Side-chain swaps in a minibinder against a fungal A/B barrel protein

The starting design was an 88-residue minibinder that laid its first helix, a loop and two strands against a stress-response A/B barrel domain-containing protein from Talaromyces sect. Islandici. Everything said here about structure and binding comes from computed predictions, not from measurement.

Target sequence: MPIYHIVLFKLKEGAASEDKLKELATQAKGLIGTVPGLISLEANKPLASTAAAAQGYNAGLVAVLENEEALAGYTEKANNPTATKWREELVTESLVYDLVA

Starting design: GKPPTKKELRRIKAASREVFEDSVDIIENGPYLPTFTAPIFYFDEDGNVDVKFIEIDLKDEEKKEEAIKELQEAYDEFMKKIDELLNQ

Computed backbone of the complex, before any changes:
């Protein structure tokens, strides 16, 4: 049963944060093929029409994993130095929610 | 690691196209980044898919053009190999 790994971020405001989100999303998609069982990954800012309901979360990521083993492998790879630097520089809060489909 | 299945190769093919297109867009249209660290998919010596990264100076137009050519060449080589494996 696939797992939808959902991460919401509160990023510092500004154009640099938006460009860095696009860079992060592109780099994170590079993990497809290197993490067994990682099916897909999307990361973006919220849909404008519903963003007011997002309670200050201004970036989100959804990774679809085949199973828990795949999620563990993804988590290990997602703690790479580039991603860690991005989180330290730009992220003030995050929320992780793993939904089983 | 195990060699990718054809189902996994189709996922990787789609991801490689998207990553390449997004990387070129960032290089051409990312005005607020001084650099971009772009992912490149490749096959290692054992036939497994891996990714490496190149850092591009986005303030230097010659370096940007060189990077796009490097990304295009790597993308074309990777996609050719993917298609060969999918057609076996």
């Amino acid at each position: 049963m696939p797992i939808y790994h959902i991460v919401l971020f509160k990023l510092k405001e500004g154009a640099a944060s938006e460009d860095k989100l696009k860079e992060l999303a592109t780099q994170a998609k590079g993990l497809i093929g290197t993490v067994p069982g990682l099916i897909s990954l999307e990361a973006n800012k919220p849909l404008a029409s519903t963003a007011a309901a997002a309670q200050g979360y201004n970036a989100g990521l959804v990774a679809v994993l085949e199973n828990e083993e795949a999620l563990a492998g993804y988590t290990e790879k997602a703690n790479n130095p580039t991603a860690t630097k991005w989180r330290e520089e730009l992220v003030t809060e995050s929320l992780v929610y793993d939904l089983v489909a | 690691g195990k060699p990718p299945t054809k189902k996994e190769l189709r996922r990787i093919k789609a991801a490689s196209r998207e990553v390449f297109e997004d990387s070129v867009d960032i290089i051409e249209n990312g005005p607020y980044l001084p650099t971009f660290t772009a992912p490149i998919f490749y096959f290692d010596e054992d036939g497994n898919v891996d990714v490496k990264f190149i850092e591009i100076d986005l303030k230097d137009e010659e370096k940007k053009e060189e990077a796009i050519k490097e990304l295009q060449e790597a993308y074309d080589e990777f996609m050719k190999k993917i298609d060969e494996l999918l057609n076996q």

The binder mainly covered the target's helical stretch from Asp19 to Leu31 and the loop after it. Its helix ran from Arg11, paired with target Glu66, to Asp25, paired with target Lys22. Its loop lay over target Asp19 and Lys20, and its strands followed the surface from Glu23 to Thr34. Each step made one or more swaps in the current lead, initially this design.

Step 1. The swap p.Val19Trp replaced a helix residue that rested against target Lys29. It was predicted to weaken binding severely. No reliable pose emerged, perhaps because an indole needs far more room than valine occupied between the two helices.

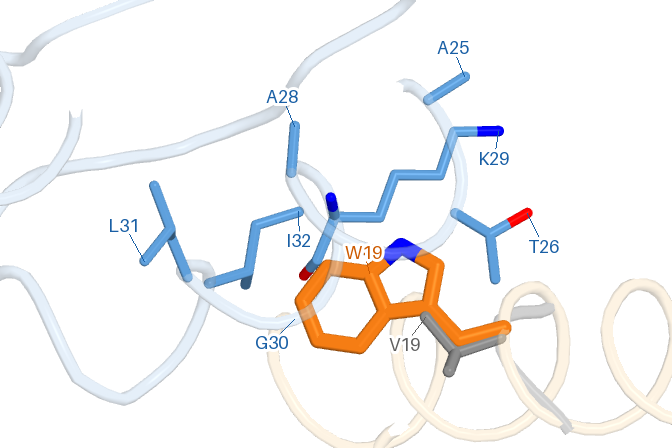
The p.Val19Trp variant overlaid on the earlier pose near target Thr26, Lys29 and Ile32, with the old side chain gray, the new one orange and target residues blue. Each close-up shows one of several predicted models, with close polar atoms joined by dashes; the text follows the consensus of the predictions, so the two can differ.

Step 2. In p.Ala15Glu/p.Glu18Gln/p.Phe41Trp, the original alanine touched target Ile32, the glutamate paired with target Lys29, and the phenylalanine covered target Gly30. Predicted binding fell sharply. Glu15 still met Ile32, and Trp41 reached it too while hydrogen-bonding to the Gly30 backbone, but Gln18 only grazed Lys29. Losing a salt bridge and placing a carboxylate against a hydrophobic residue could both have been costly.

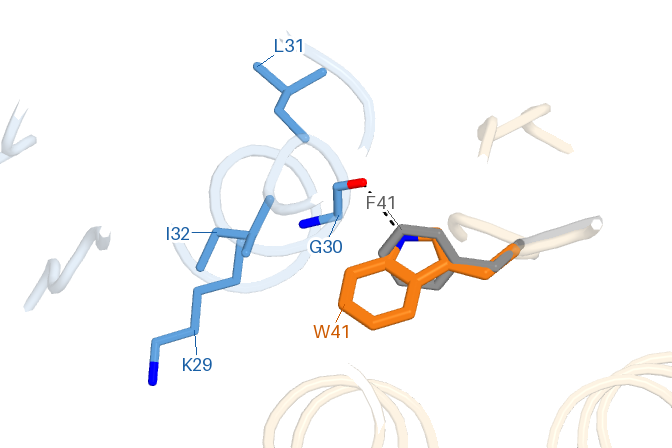
The p.Phe41Trp swap beside target Lys29, Gly30 and Ile32.

Step 3. Next came p.Ile12Leu/p.Asp22Ile/p.Leu33Val. Binder Ile12 sat on target Gly33, Asp22 brushed target Thr26 and Lys29, and Leu33 lay across target Asp19 and Lys20. The trio was predicted to weaken binding greatly. The complex could not be modelled with confidence, leaving no contacts to show which swap mattered.

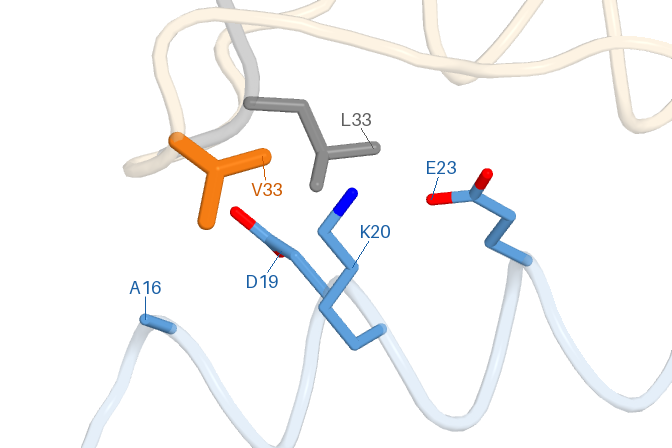
The p.Leu33Val swap near target Asp19, Lys20 and Glu23.

Step 4. With p.Ala15Tyr/p.Leu33Arg/p.Phe53Leu, the residues replaced were those against target Ile32, the Asp19 and Lys20 pair, and Gln27, respectively. Much weaker binding was predicted. Yet Tyr15 spread over target Lys29, Ile32 and Ser40 and hydrogen-bonded to the Leu41 backbone, while Arg33 formed salt bridges with target Asp19 and Glu23. Leu53 hardly reached Gln27, so lost aromatic packing may have contributed, but the contacts explain the result poorly.

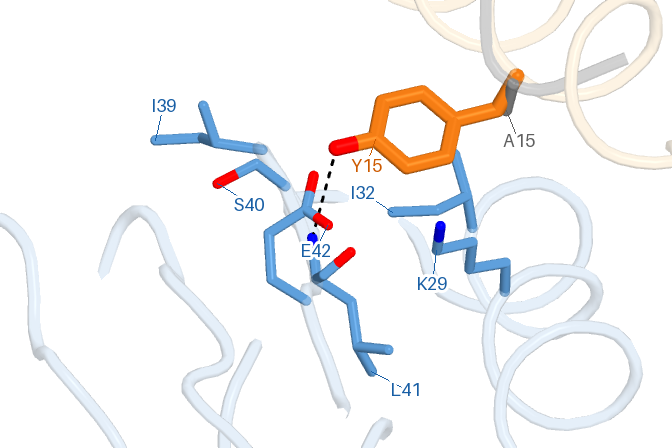
The p.Ala15Tyr swap among target Lys29, Ile32, Ser40 and Leu41.

Step 5. The swap p.Tyr32Phe removed the hydroxyl from a loop residue that touched target Ala15 and hydrogen-bonded through its backbone to target Asp19. Predicted binding was essentially unchanged, and the tyrosine stayed. Phe32 kept both contacts and added target Ala16, suggesting that the hydroxyl contributed little.

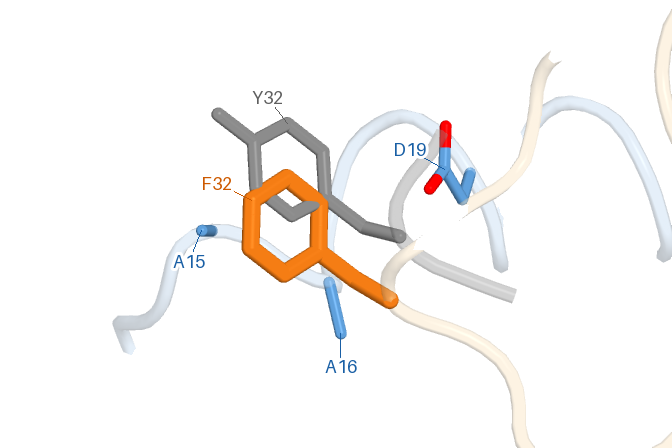
The p.Tyr32Phe swap beside target Ala15, Ala16 and Asp19.

Step 6. Three helix positions changed in p.Ala15Gly/p.Glu18Arg/p.Ile26Lys, where the old side chains met target Ile32, Lys29 and Lys22, in that order. The prediction was a steep loss of binding. No dependable pose was found. Plausibly the two new positive charges were repelled by the target lysines, and glycine may also have loosened the helix.

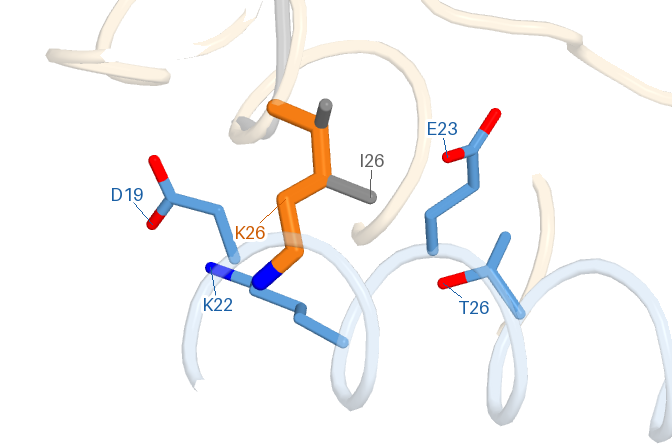
The p.Ile26Lys swap overlaid on the earlier pose near target Lys22, Glu23 and Thr26.

Step 7. Before p.Asp25Tyr/p.Leu33Ile/p.Phe53Arg, the aspartate paired with target Lys22, the leucine covered target Asp19 and Lys20, and the phenylalanine leaned on target Gln27. These swaps were predicted to weaken binding substantially. Tyr25 scarcely met Lys22, Ile33 retained only Lys20, and Arg53 hydrogen-bonded to Gln27. That one bond probably could not repay a lost salt bridge and reduced packing.

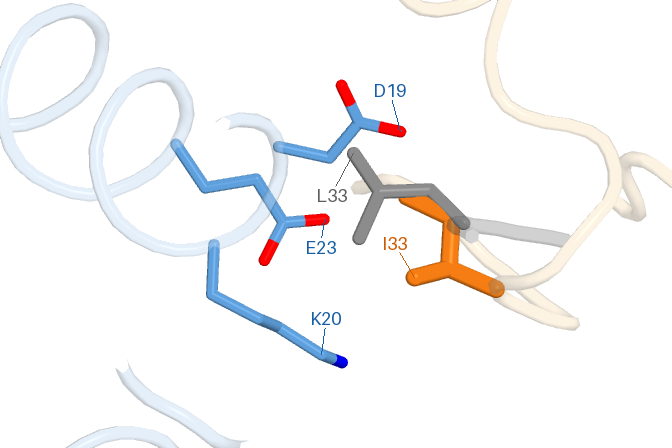
The p.Leu33Ile swap near target Asp19, Lys20 and Glu23.

Step 8. Here p.Asp22Ile was made alone, at the helix position in slight contact with target Thr26 and Lys29. It was predicted to weaken binding. Ile22 did pack against target Lys22 and Thr26, and binder Val51 gained target Gly30. A site bordered by lysines and a threonine hydroxyl may nevertheless prefer a small polar residue to a branched hydrocarbon.

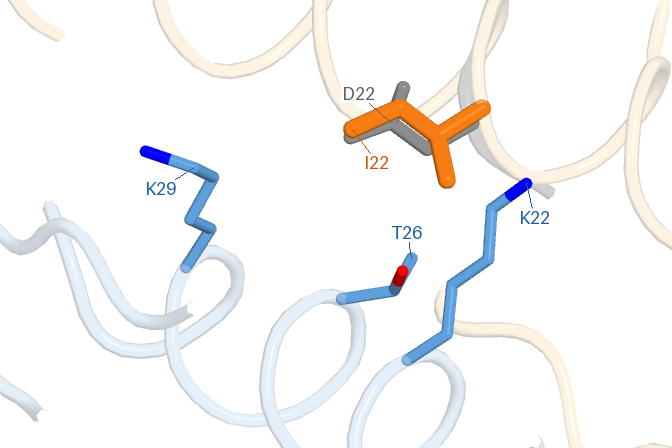
The p.Asp22Ile swap among target Lys22, Thr26 and Lys29.

Step 9. The set p.Val19Tyr/p.Leu33Phe/p.Phe36Leu altered the valine on target Lys29, the leucine on target Asp19 and Lys20, and the first-strand phenylalanine on target Glu23. Binding was predicted to be far weaker. The pose was again uncertain. As in step 1, a large ring at binder position 19 may have crowded the interface, though the other swaps could share the blame.

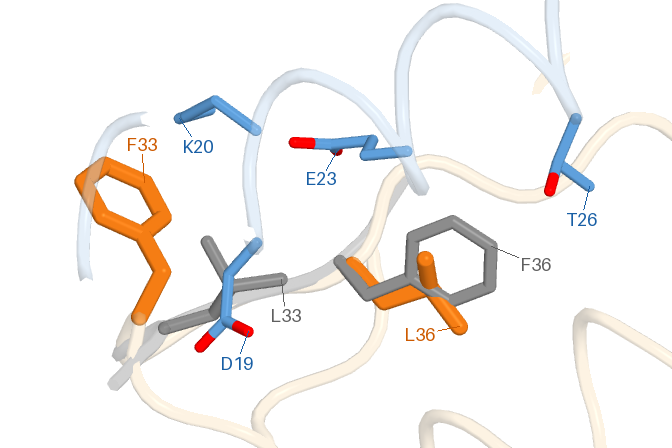
The p.Leu33Phe/p.Phe36Leu swaps overlaid on the earlier pose near target Asp19, Lys20 and Glu23.

Step 10. In p.Arg11Met/p.Thr37Tyr/p.Pro39Asn, the outgoing arginine touched target Ile39 and paired with Glu66, the threonine made backbone hydrogen bonds to target Glu23 and Gln27, and the proline rested on target Thr26. A large drop in binding was predicted. No trustworthy pose resulted. Methionine cannot form the salt bridge, and the other two swaps may have unseated the strand.

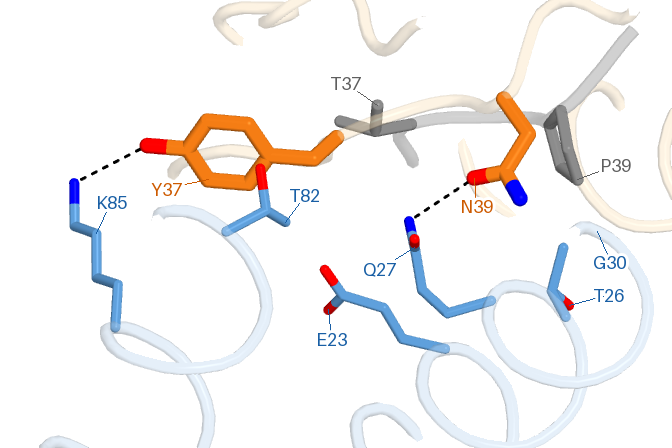
The p.Thr37Tyr/p.Pro39Asn swaps near target Glu23, Thr26 and Gln27.

Step 11. The swap p.Phe41Met exchanged the first-strand ring lying on target Gly30. It was predicted to strengthen binding, and the variant became the current lead. Met41 still covered Gly30, and binder Ile12 now reached target Ile32. Glycine leaves the helix backbone exposed, and a flexible side chain may fit that surface better than a rigid ring, letting the binder settle closer.

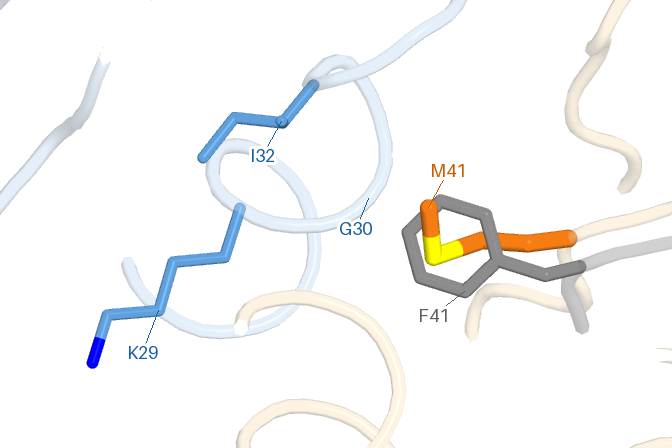
The p.Phe41Met swap beside target Lys29, Gly30 and Ile32.

Step 12. On that background came p.Asp22Ser/p.Pro31Lys/p.Val51Ile. Binder Asp22 by then formed a salt bridge with target Lys29, Pro31 touched target Asp19, and Val51 touched target Thr34. Stronger binding was predicted, and all three swaps entered the current lead. Ser22 packed against and hydrogen-bonded to target Thr26, Ile51 spanned target Gly30, Leu31 and Thr34, and Lys31 only skimmed Asp19. Binder Ala15 also gained target Lys29. The serine's hydrogen bond and the isoleucine's extra carbon are plausible causes, but neither was tested alone.

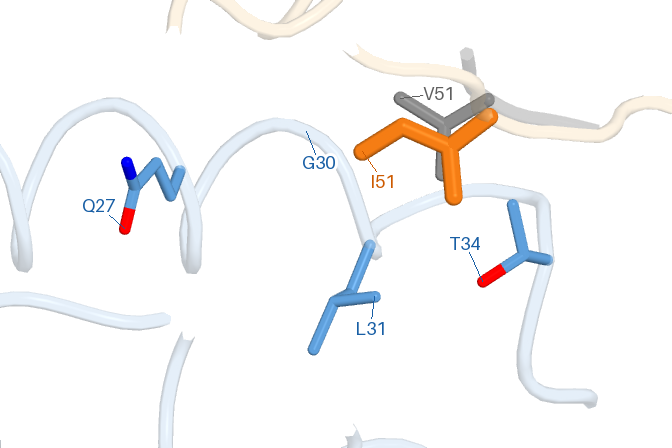
The p.Val51Ile swap beside target Gly30, Leu31 and Thr34.

Step 13. The combination p.Ile12Met/p.Thr37Ser/p.Pro39Ser changed the isoleucine on target Ile32 and Gly33, the threonine bonded to target Glu23 and Gln27, and the proline now on target Thr26 and Gln27. It was predicted to weaken binding markedly. Ser37 preserved the backbone hydrogen bonds, but Met12 lost Ile32 and Ser39 made only glancing contact. Reduced nonpolar packing at those two sites seems the likeliest reason.

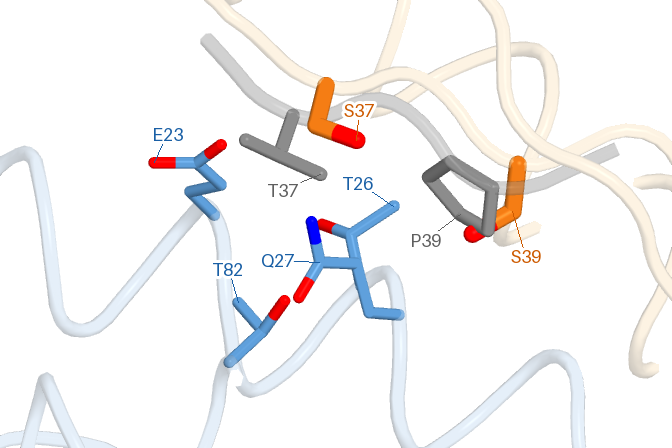
The p.Thr37Ser/p.Pro39Ser swaps near target Glu23, Thr26 and Gln27.

Step 14. The single swap p.Ala15Asn replaced the methyl group tucked against target Lys29 and Ile32. The model predicted weaker binding. Asn15 kept only Lys29, binder Ile12 also lost Ile32, and binder Arg11 lost its salt bridge with target Glu66. The larger, polar side chain probably displaced this end of the helix, consistent with the poor showing of the glutamate and tyrosine variants.

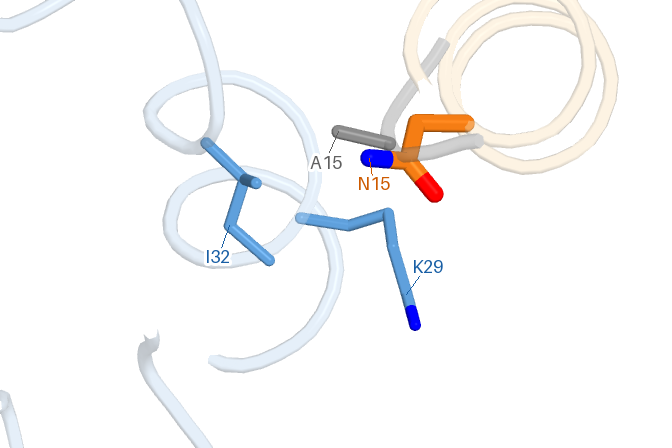
The p.Ala15Asn swap beside target Lys29 and Ile32.

Step 15. For p.Ile12Arg/p.Pro39Gly/p.Asp50Glu, the old contacts were isoleucine with target Ile32 and Gly33, proline with target Thr26 and Gln27, and a salt bridge from aspartate to target Lys77. Predicted binding weakened drastically. Glu50 maintained the salt bridge, whereas Arg12 held only Gly33 and Gly39 had no persistent contact. This echoed step 13, pointing to the same two packing sites without separating them.

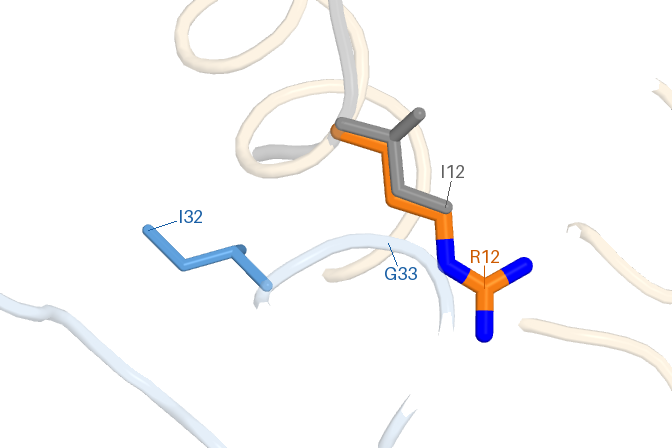
The p.Ile12Arg swap beside target Ile32 and Gly33.

Step 16. The swap p.Lys2Arg changed a residue in the N-terminal loop that had no lasting contact with the target. It was predicted to leave binding about the same and was not kept. Arg2 merely grazed target Pro36, so a charge-preserving swap this far out probably had little to act on.

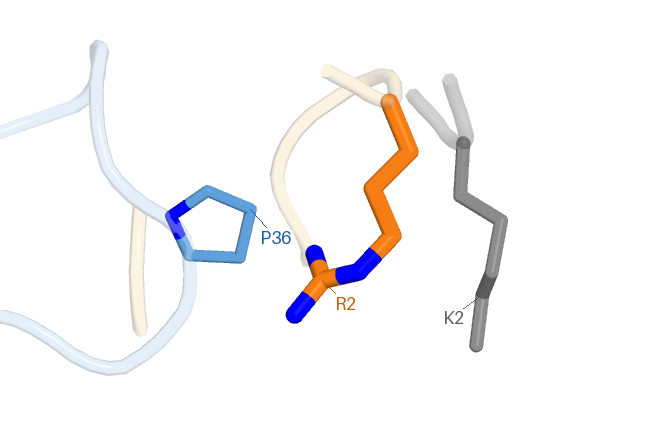
The p.Lys2Arg swap near target Pro36.

The best design overall came from step 12 and carried p.Asp22Ser/p.Pro31Lys/p.Phe41Met/p.Val51Ile. It was predicted to bind far more strongly than the starting design, with a confidently modelled interface.

Final design: GKPPTKKELRRIKAASREVFESSVDIIENGKYLPTFTAPIMYFDEDGNVDIKFIEIDLKDEEKKEEAIKELQEAYDEFMKKIDELLNQ

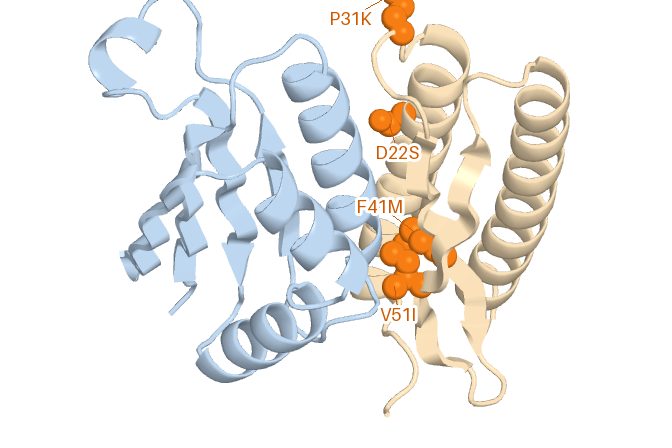
The whole final complex, with the target pale blue, the binder pale orange and side chains that differ from the start as orange spheres.

The predictions favored close nonpolar packing on the target's Gly30 to Thr34 patch, supplied by binder Ile12, a small Ala15, a flexible Met41, Val49 and Ile51. Along the target helix they favored a compact Val19, a small polar residue at 22, and retention of Leu33, Pro39 and Phe53, with Thr37 making backbone hydrogen bonds. Either tyrosine or phenylalanine served at binder position 32. Complementary charges bordered the site, with binder Arg11, Glu18, Asp25 and Asp50 meeting target Glu66, Lys29, Lys22 and Lys77.

Single swaps argued against tryptophan at binder position 19, isoleucine at 22 and asparagine at 15. Less certainly, because the swaps came in groups, the predictions disfavored breaking the bordering salt bridges, facing the target's lysines with positive charges, and replacing Ile12 or Pro39. Added contacts did not by themselves mean stronger predicted binding, and the changes that were kept were modest in size.